# Side-chain swaps in a minibinder against 5-hydroxyisourate hydrolase

The target was bacterial 5-hydroxyisourate hydrolase, an enzyme of uric acid breakdown.

Target sequence: MSGKLSTHVLDTVHGCPARNMQIDLWAIADDGRKNLLKTLYTNQDGRTDELLLNETEIKAGIYEICFYVSDYFANCGAVLPEPNFLTTVPVRFGIANGSDRYHVPLLVSPWAYSTYRGS

Its site, made of strands and loops, faced two helices of a 67-residue minibinder.

Starting binder sequence: PTWEETFERLRRYFRENVDEYTPQDLRIAFEAIVDQPALILSAEDARAFRELMDALLAELIRYLENQ

Co-folded model of the target and the binder:
Amino acid sequence: MSGKLSTHVLDTVHGCPARNMQIDLWAIADDGRKNLLKTLYTNQDGRTDELLLNETEIKAGIYEICFYVSDYFANCGAVLPEPNFLTTVPVRFGIANGSDRYHVPLLVSPWAYSTYRGS
Amino acid sequence: PTWEETFERLRRYFRENVDEYTPQDLRIAFEAIVDQPALILSAEDARAFRELMDALLAELIRYLENQ
């Protein structure tokens, strides 16, 4: 089984994948320090062209994906209060086994989000 | 967009991409989607949106289970 970390962002207000959203991937050290591993942008399918972690990169540990939600909706032309209710959405999670697949999708509107471990 | 336009776009997206999901992932996703616009829709519109989303979910689940 080849381990990997992936995501997928769906814009639930516009009913489409969220294209061109900035995503930062951080590793969280035992002492709580955050180390930036990658900055990626979602493609037209709301995915990233490069995996967040491929099979040579993935290892057990604590990670955080930070989704740049307010910038995304601003670029879509949404007229929302300043500051937006959601600004960035951090999702912190654990990878227990670097041989496993992890999929962490985001379903997001300007007022709410949902995430879960998908398939 | 109006909630009707959002539904039509979601329907198109999910019909075109249904094979990327398991039935469980669809159930989780659809419940999340139905809950998010409730903050901005009238009670009547929220019920109509939920009814349409529930029907779409059933259609997609039947498709996946008949693969």

This binder was the first working design, the sequence from which mutants were made and against which they were judged. All structures and changes in binding were predicted, not measured.

(1) The first mutant swapped L to Q at position 10 and E to Q at position 20. The leucine had rested on target G15, and the glutamate had formed a salt bridge with target R47. The mutant was predicted to grip far less firmly. Binder Q10 still met G15, Q20 hydrogen-bonded to R47, and binder I40 left target W111. Lost hydrophobicity or lost charge could have been responsible.

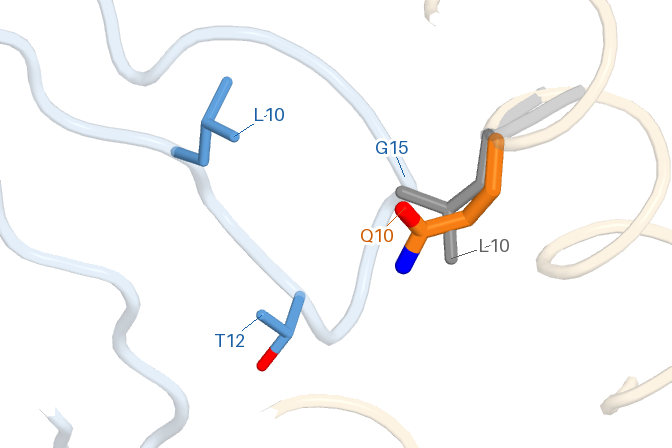
L to Q at position 10, with the old side chain gray, the new one orange, and target L10, T12 and G15 blue. Here and below, any dashes link polar atoms that lie close in one sampled model; the discussion ignores those that don't recur across predictions.

(2) D to E at position 25 lengthened a side chain hydrogen-bonded to target S119. This variant was computed to bind about as well as the working design and was not kept. The glutamate retained those bonds and reached target Y116 and G118, but binder Q36 lost its bond to the backbone of target L107, perhaps offsetting the gain.

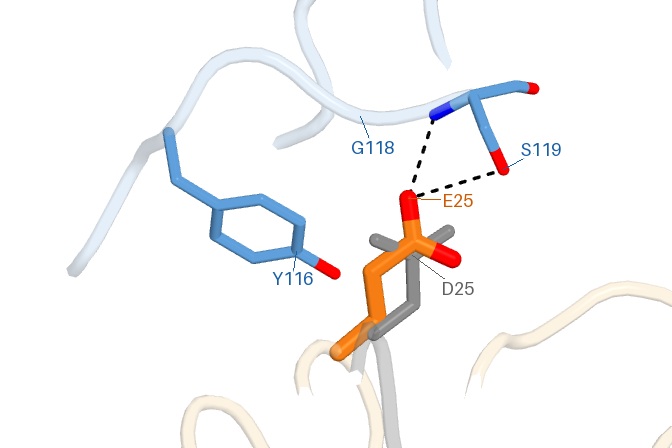
D to E at position 25, with target Y116, G118 and S119.

(3) L to Q at position 10, against target G15, was next made alone. Predicted affinity fell sharply. The glutamine still touched G15, while binder I40 again left target W111. This swap sufficed for a large loss without any change at position 20, suggesting that a polar amide suited this spot poorly.

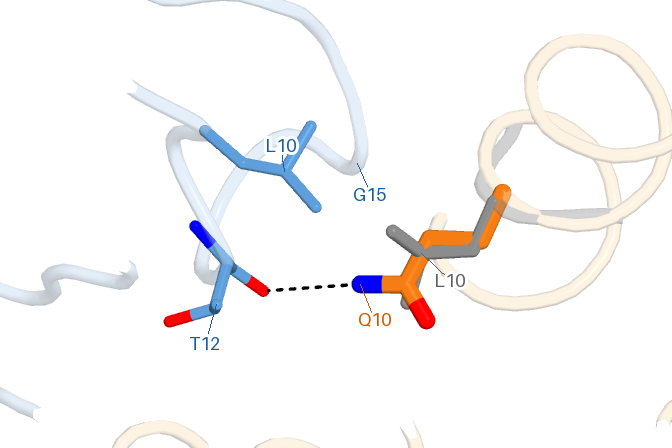
L to Q at position 10, with target L10, T12 and G15.

(4) L to G at position 10 accompanied Y to D at position 13. The leucine had touched target G15; the tyrosine had hydrogen-bonded to target H8 and lain against target L10 and P17. The complex was expected to be far looser, and the binder could not be placed reliably. Together the swaps probably removed too much nonpolar surface.

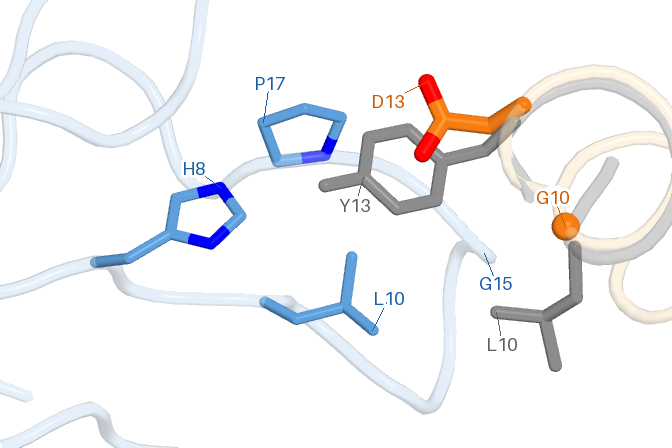
Y to D at position 13 and L to G at position 10, overlaid on the working design's pose, with target H8, L10, G15 and P17.

(5) Y to L at position 21 came with Q to R at position 36. The tyrosine had grazed target H8; the glutamine had touched target T12 and A112 and hydrogen-bonded to T12 and the L107 backbone. The pair greatly destabilized the modelled complex. Binder L21 made no steady contact, and R36 kept only target A112. The lost hydrogen bonds were a plausible cause, though neither swap was isolated.

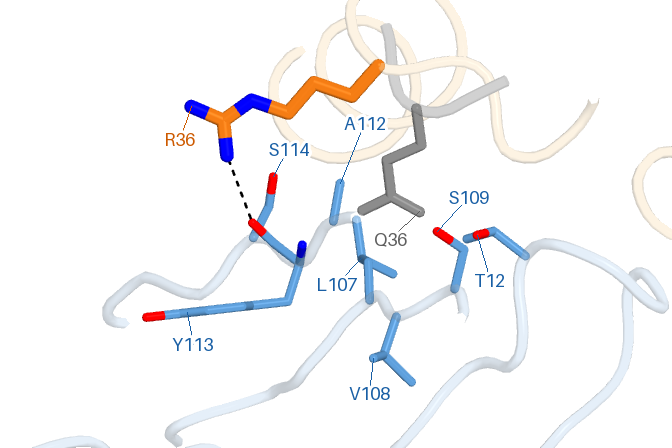
Q to R at position 36, with target T12, L107 and A112.

(6) R to F at position 9 was paired with E to L at position 20. The arginine had bonded to the backbone of target H14 and touched G15; the glutamate had paired with target R47. The predicted grip was far weaker, with no dependable placement. Neither nonpolar replacement could supply the former polar interactions, which may explain the loss.

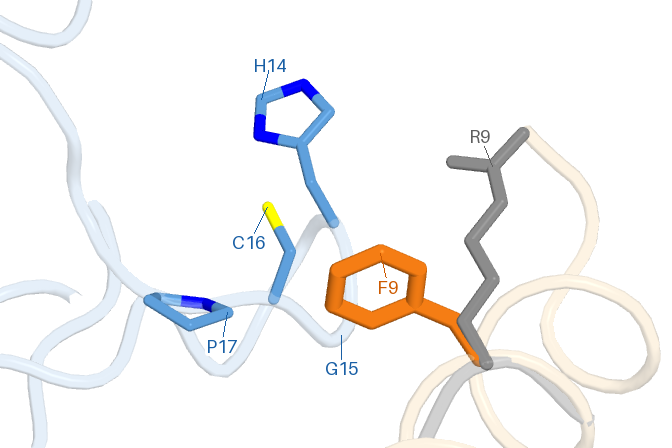
R to F at position 9, overlaid on the working design's pose, with target H14 and G15.

(7) D to V at position 25 replaced the binder's partner for target S119. The variant was computed to be a far worse binder, and its position was uncertain. Since glutamate had been tolerated, this spot probably needed a side chain able to accept hydrogen bonds.

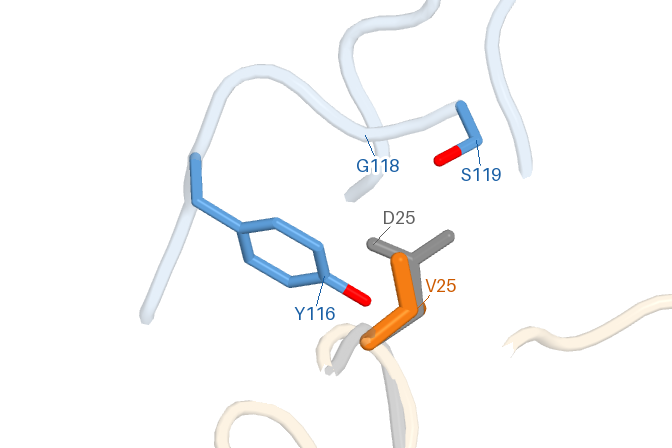
D to V at position 25, overlaid on the working design's pose, with target Y116, G118 and S119.

(8) E to Y at position 20 and D to H at position 25 changed the partners of target R47 and S119, respectively. Predicted affinity was greatly reduced, and no trustworthy arrangement emerged. Exchanging carboxylates for rings may have cost both charge complementarity and fit.

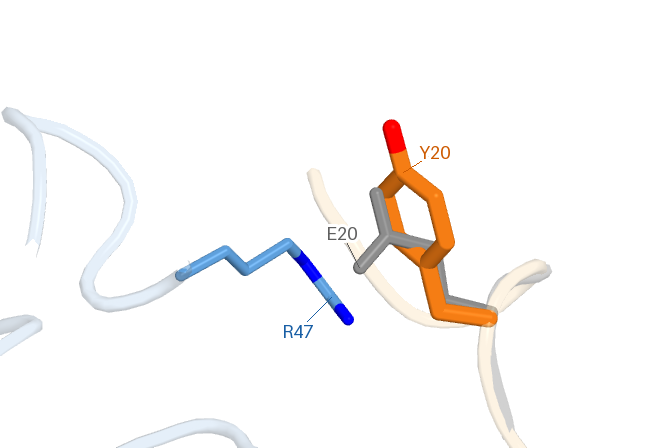
E to Y at position 20, overlaid on the working design's pose, with target R47.

(9) Y to D at position 21, near target H8, joined Q to N at position 36, against target T12, L107 and A112. The complex was expected to be much looser, and its geometry was unresolved. A shorter amide might have fallen short of its partners, but the new charge could also have mattered.

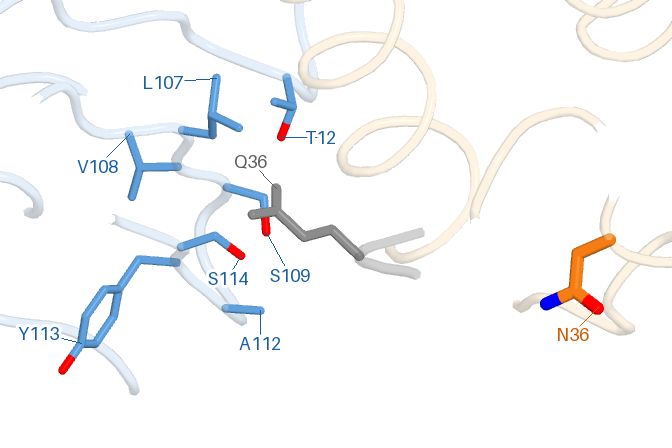
Q to N at position 36, overlaid on the working design's pose, with target T12, L107 and A112.

(10) D to E at position 25, beside target S119, was combined with A to R at position 32, where alanine had brushed target L107 and S114. The swaps strongly destabilized the predicted complex. Binder E25 held S119 and R32 pressed on L107 and S114, but binder Q36 lost its backbone bond to L107. Because the glutamate alone had been neutral, the arginine's bulk or charge was the likely cause.

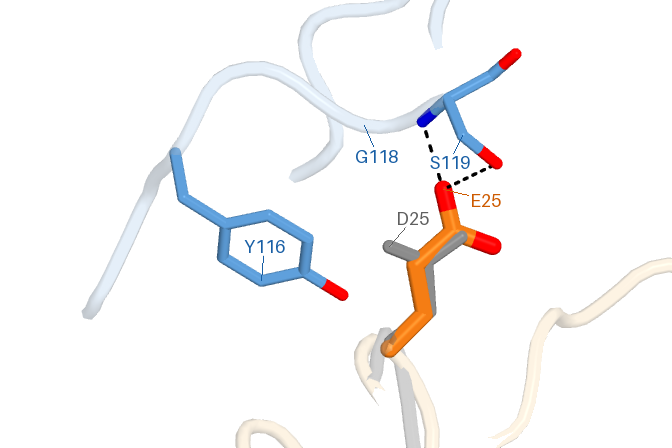
D to E at position 25, with target Y116, G118 and S119.

(11) R to M at position 9 and Y to F at position 21 altered the residue against target H14 and G15 and the one skimming target H8. The mutant was predicted to hold far less firmly and had no reliable placement. Methionine's side chain could not replace the arginine's hydrogen bond, one possible explanation.

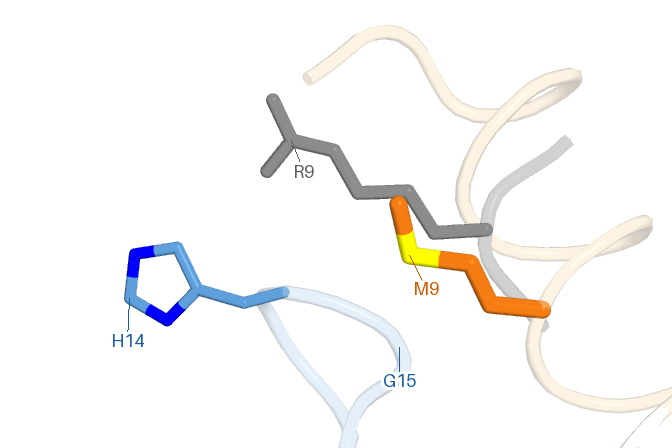
R to M at position 9, overlaid on the working design's pose, with target H14 and G15.

(12) R to L at position 9 and Q to N at position 36 replaced residues bonded to target H14 and to target T12 and L107, respectively. The variant was a far worse binder in the prediction. Binder L9 touched H14 without bonding, N36 scarcely reached target A112, and binder Y13 lost its bond to target H8. Losing hydrogen bonds along both helices probably contributed.

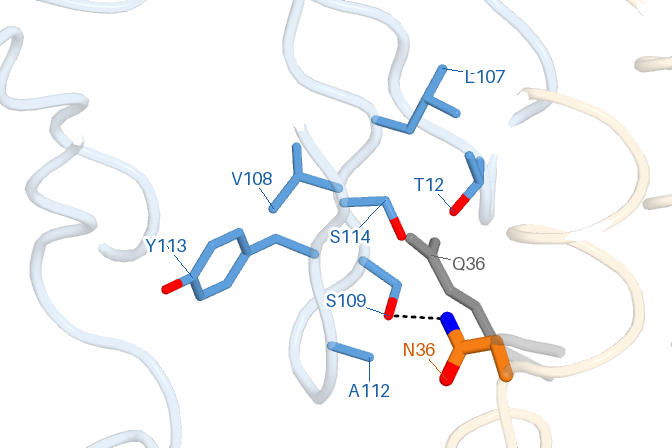
Q to N at position 36, with target T12, L107 and A112.

(13) I to M at position 33 changed a residue in faint contact with target L10 and T12. Computed affinity was essentially unchanged, and the swap was not kept. Methionine settled against T12, suggesting room for either hydrophobic side chain.

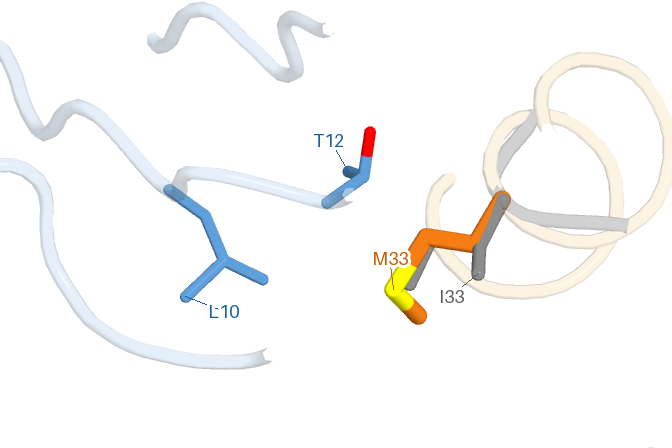
I to M at position 33, with target L10 and T12.

(14) R to L at position 9, against target H14 and G15, came with A to S at position 29, which had lightly touched target L107 and Y116. The complex was predicted to be far looser. Binder S29 hydrogen-bonded to Y116, while L9 retained only G15. Every mutant lacking binder R9 had fared poorly, casting suspicion on its removal, although that was never tested alone.

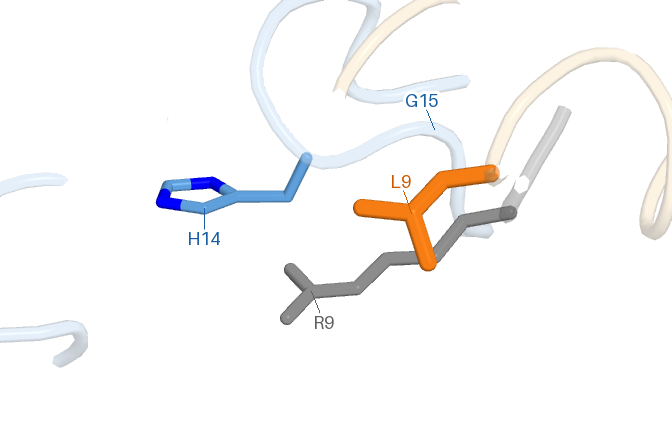
R to L at position 9, with target H14 and G15.

(15) A to Y at position 32 enlarged the residue brushing target L107 and S114. This destabilized the modelled complex. The tyrosine touched target T12, L107 and A112 through S114, and hydrogen-bonded to T12 and the S109 and A112 backbones. However, binder Q36 lost its hold on L107 and A112, and binder I40 left target W111. Like arginine here, tyrosine apparently gained contacts at its neighbours' expense.

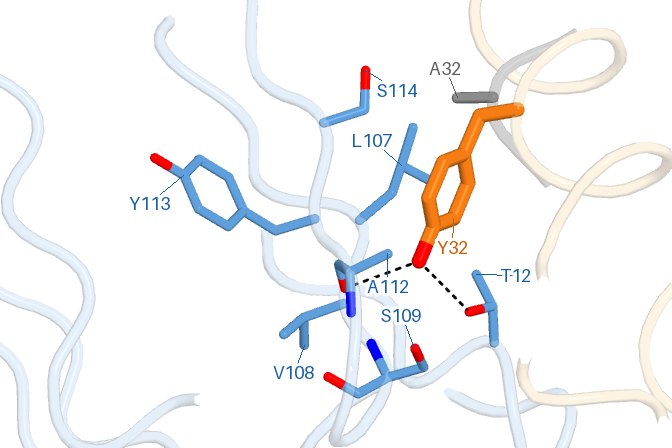
A to Y at position 32, with target T12, L107, S109, A112 and S114.

(16) Y to L at position 13, against target H8, L10 and P17, accompanied A to G at position 29, near target L107 and Y116. The predicted grip was much weaker. The binder shifted, its L13 lying on target L10 and G15 through P17, while its T6 and R9 lost their bonds to the target backbone. The tyrosine's bond to H8 may have helped align the binder, or glycine may have loosened the second helix.

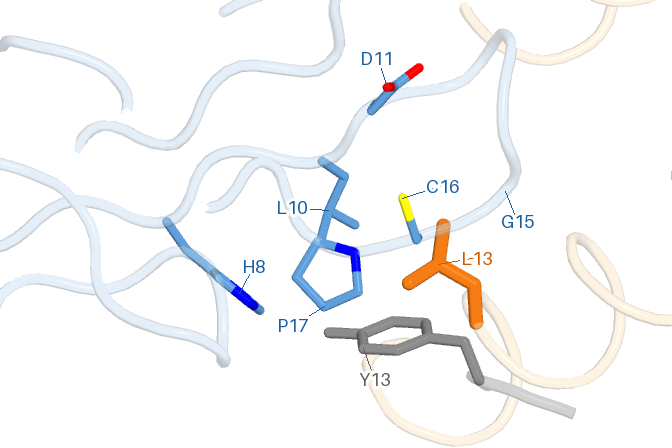
Y to L at position 13, with target H8, L10, G15 and P17.

(17) A to E at position 29 extended the side chain that had just reached target L107 and Y116. The variant was computed to be a better binder and became the working design. Glutamate lay against both residues and hydrogen-bonded to Y116. Binder D25 also closed on Y116, and binder A32 and I33 on L107. The gain plausibly came from combining a polar tip with enough length to pack, which serine had lacked.

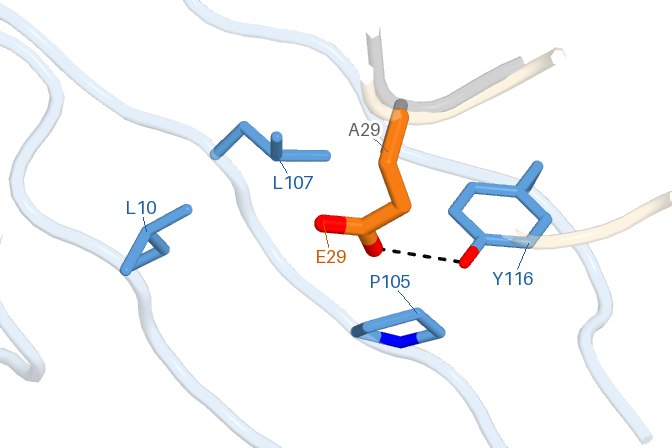
A to E at position 29, with target L10, P105, L107 and Y116.

(18) With binder E29 retained, D to E at position 25 was combined with P to L at position 37. The aspartate had touched target Y116 and bonded to the S119 backbone; the proline had rested on target A112. Predicted affinity improved greatly, and both swaps were kept. Binder E25 added a hydrogen bond to S119, L37 met target T12, and binder Q36 gained a bond to the backbone of target S109. Replacing proline may have relaxed the helix, but the glutamate had been neutral only in a different background, so neither swap could take sole credit.

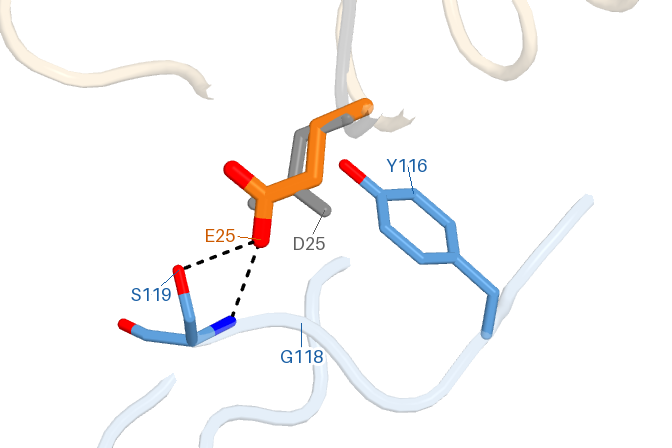
D to E at position 25, with target Y116, G118 and S119.

The best design carried E25, E29 and L37, and was predicted to bind far better than the start, with a confidently modelled interface.

Final binder sequence: PTWEETFERLRRYFRENVDEYTPQELRIEFEAIVDQLALILSAEDARAFRELMDALLAELIRYLENQ

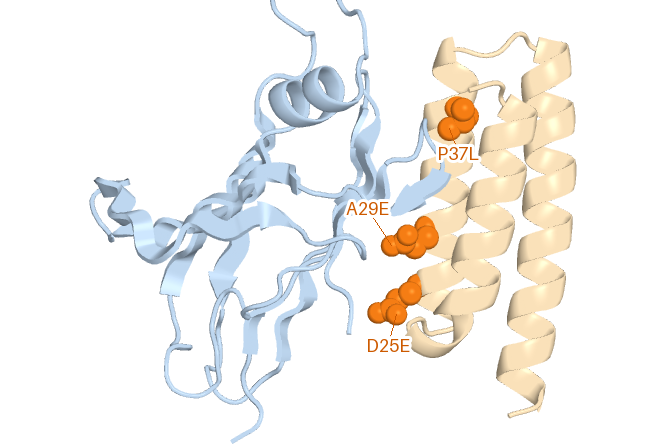
The final complex, with the target pale blue, the binder pale orange, and side chains differing from the start as orange spheres.

On the binder's first helix, the predictions favored nonpolar leucine at position 10 against target G15. On evidence from paired swaps only, they also favored arginine at 9 for the target H14 backbone and tyrosine at 13 for target H8, L10 and P17. On the second helix, they favored a carboxylate at 25 for target S119, glutamate at 29 for target L107 and Y116, and a small residue at 32, while accepting isoleucine or methionine at 33. Paired swaps supported glutamine at 36, long enough to bond to target T12 and the nearby strand backbone, and leucine at 37 against T12. The changes to avoid were a polar amide at 10, valine at 25, and bulk at 32, where added contacts came at the cost of those made by binder Q36.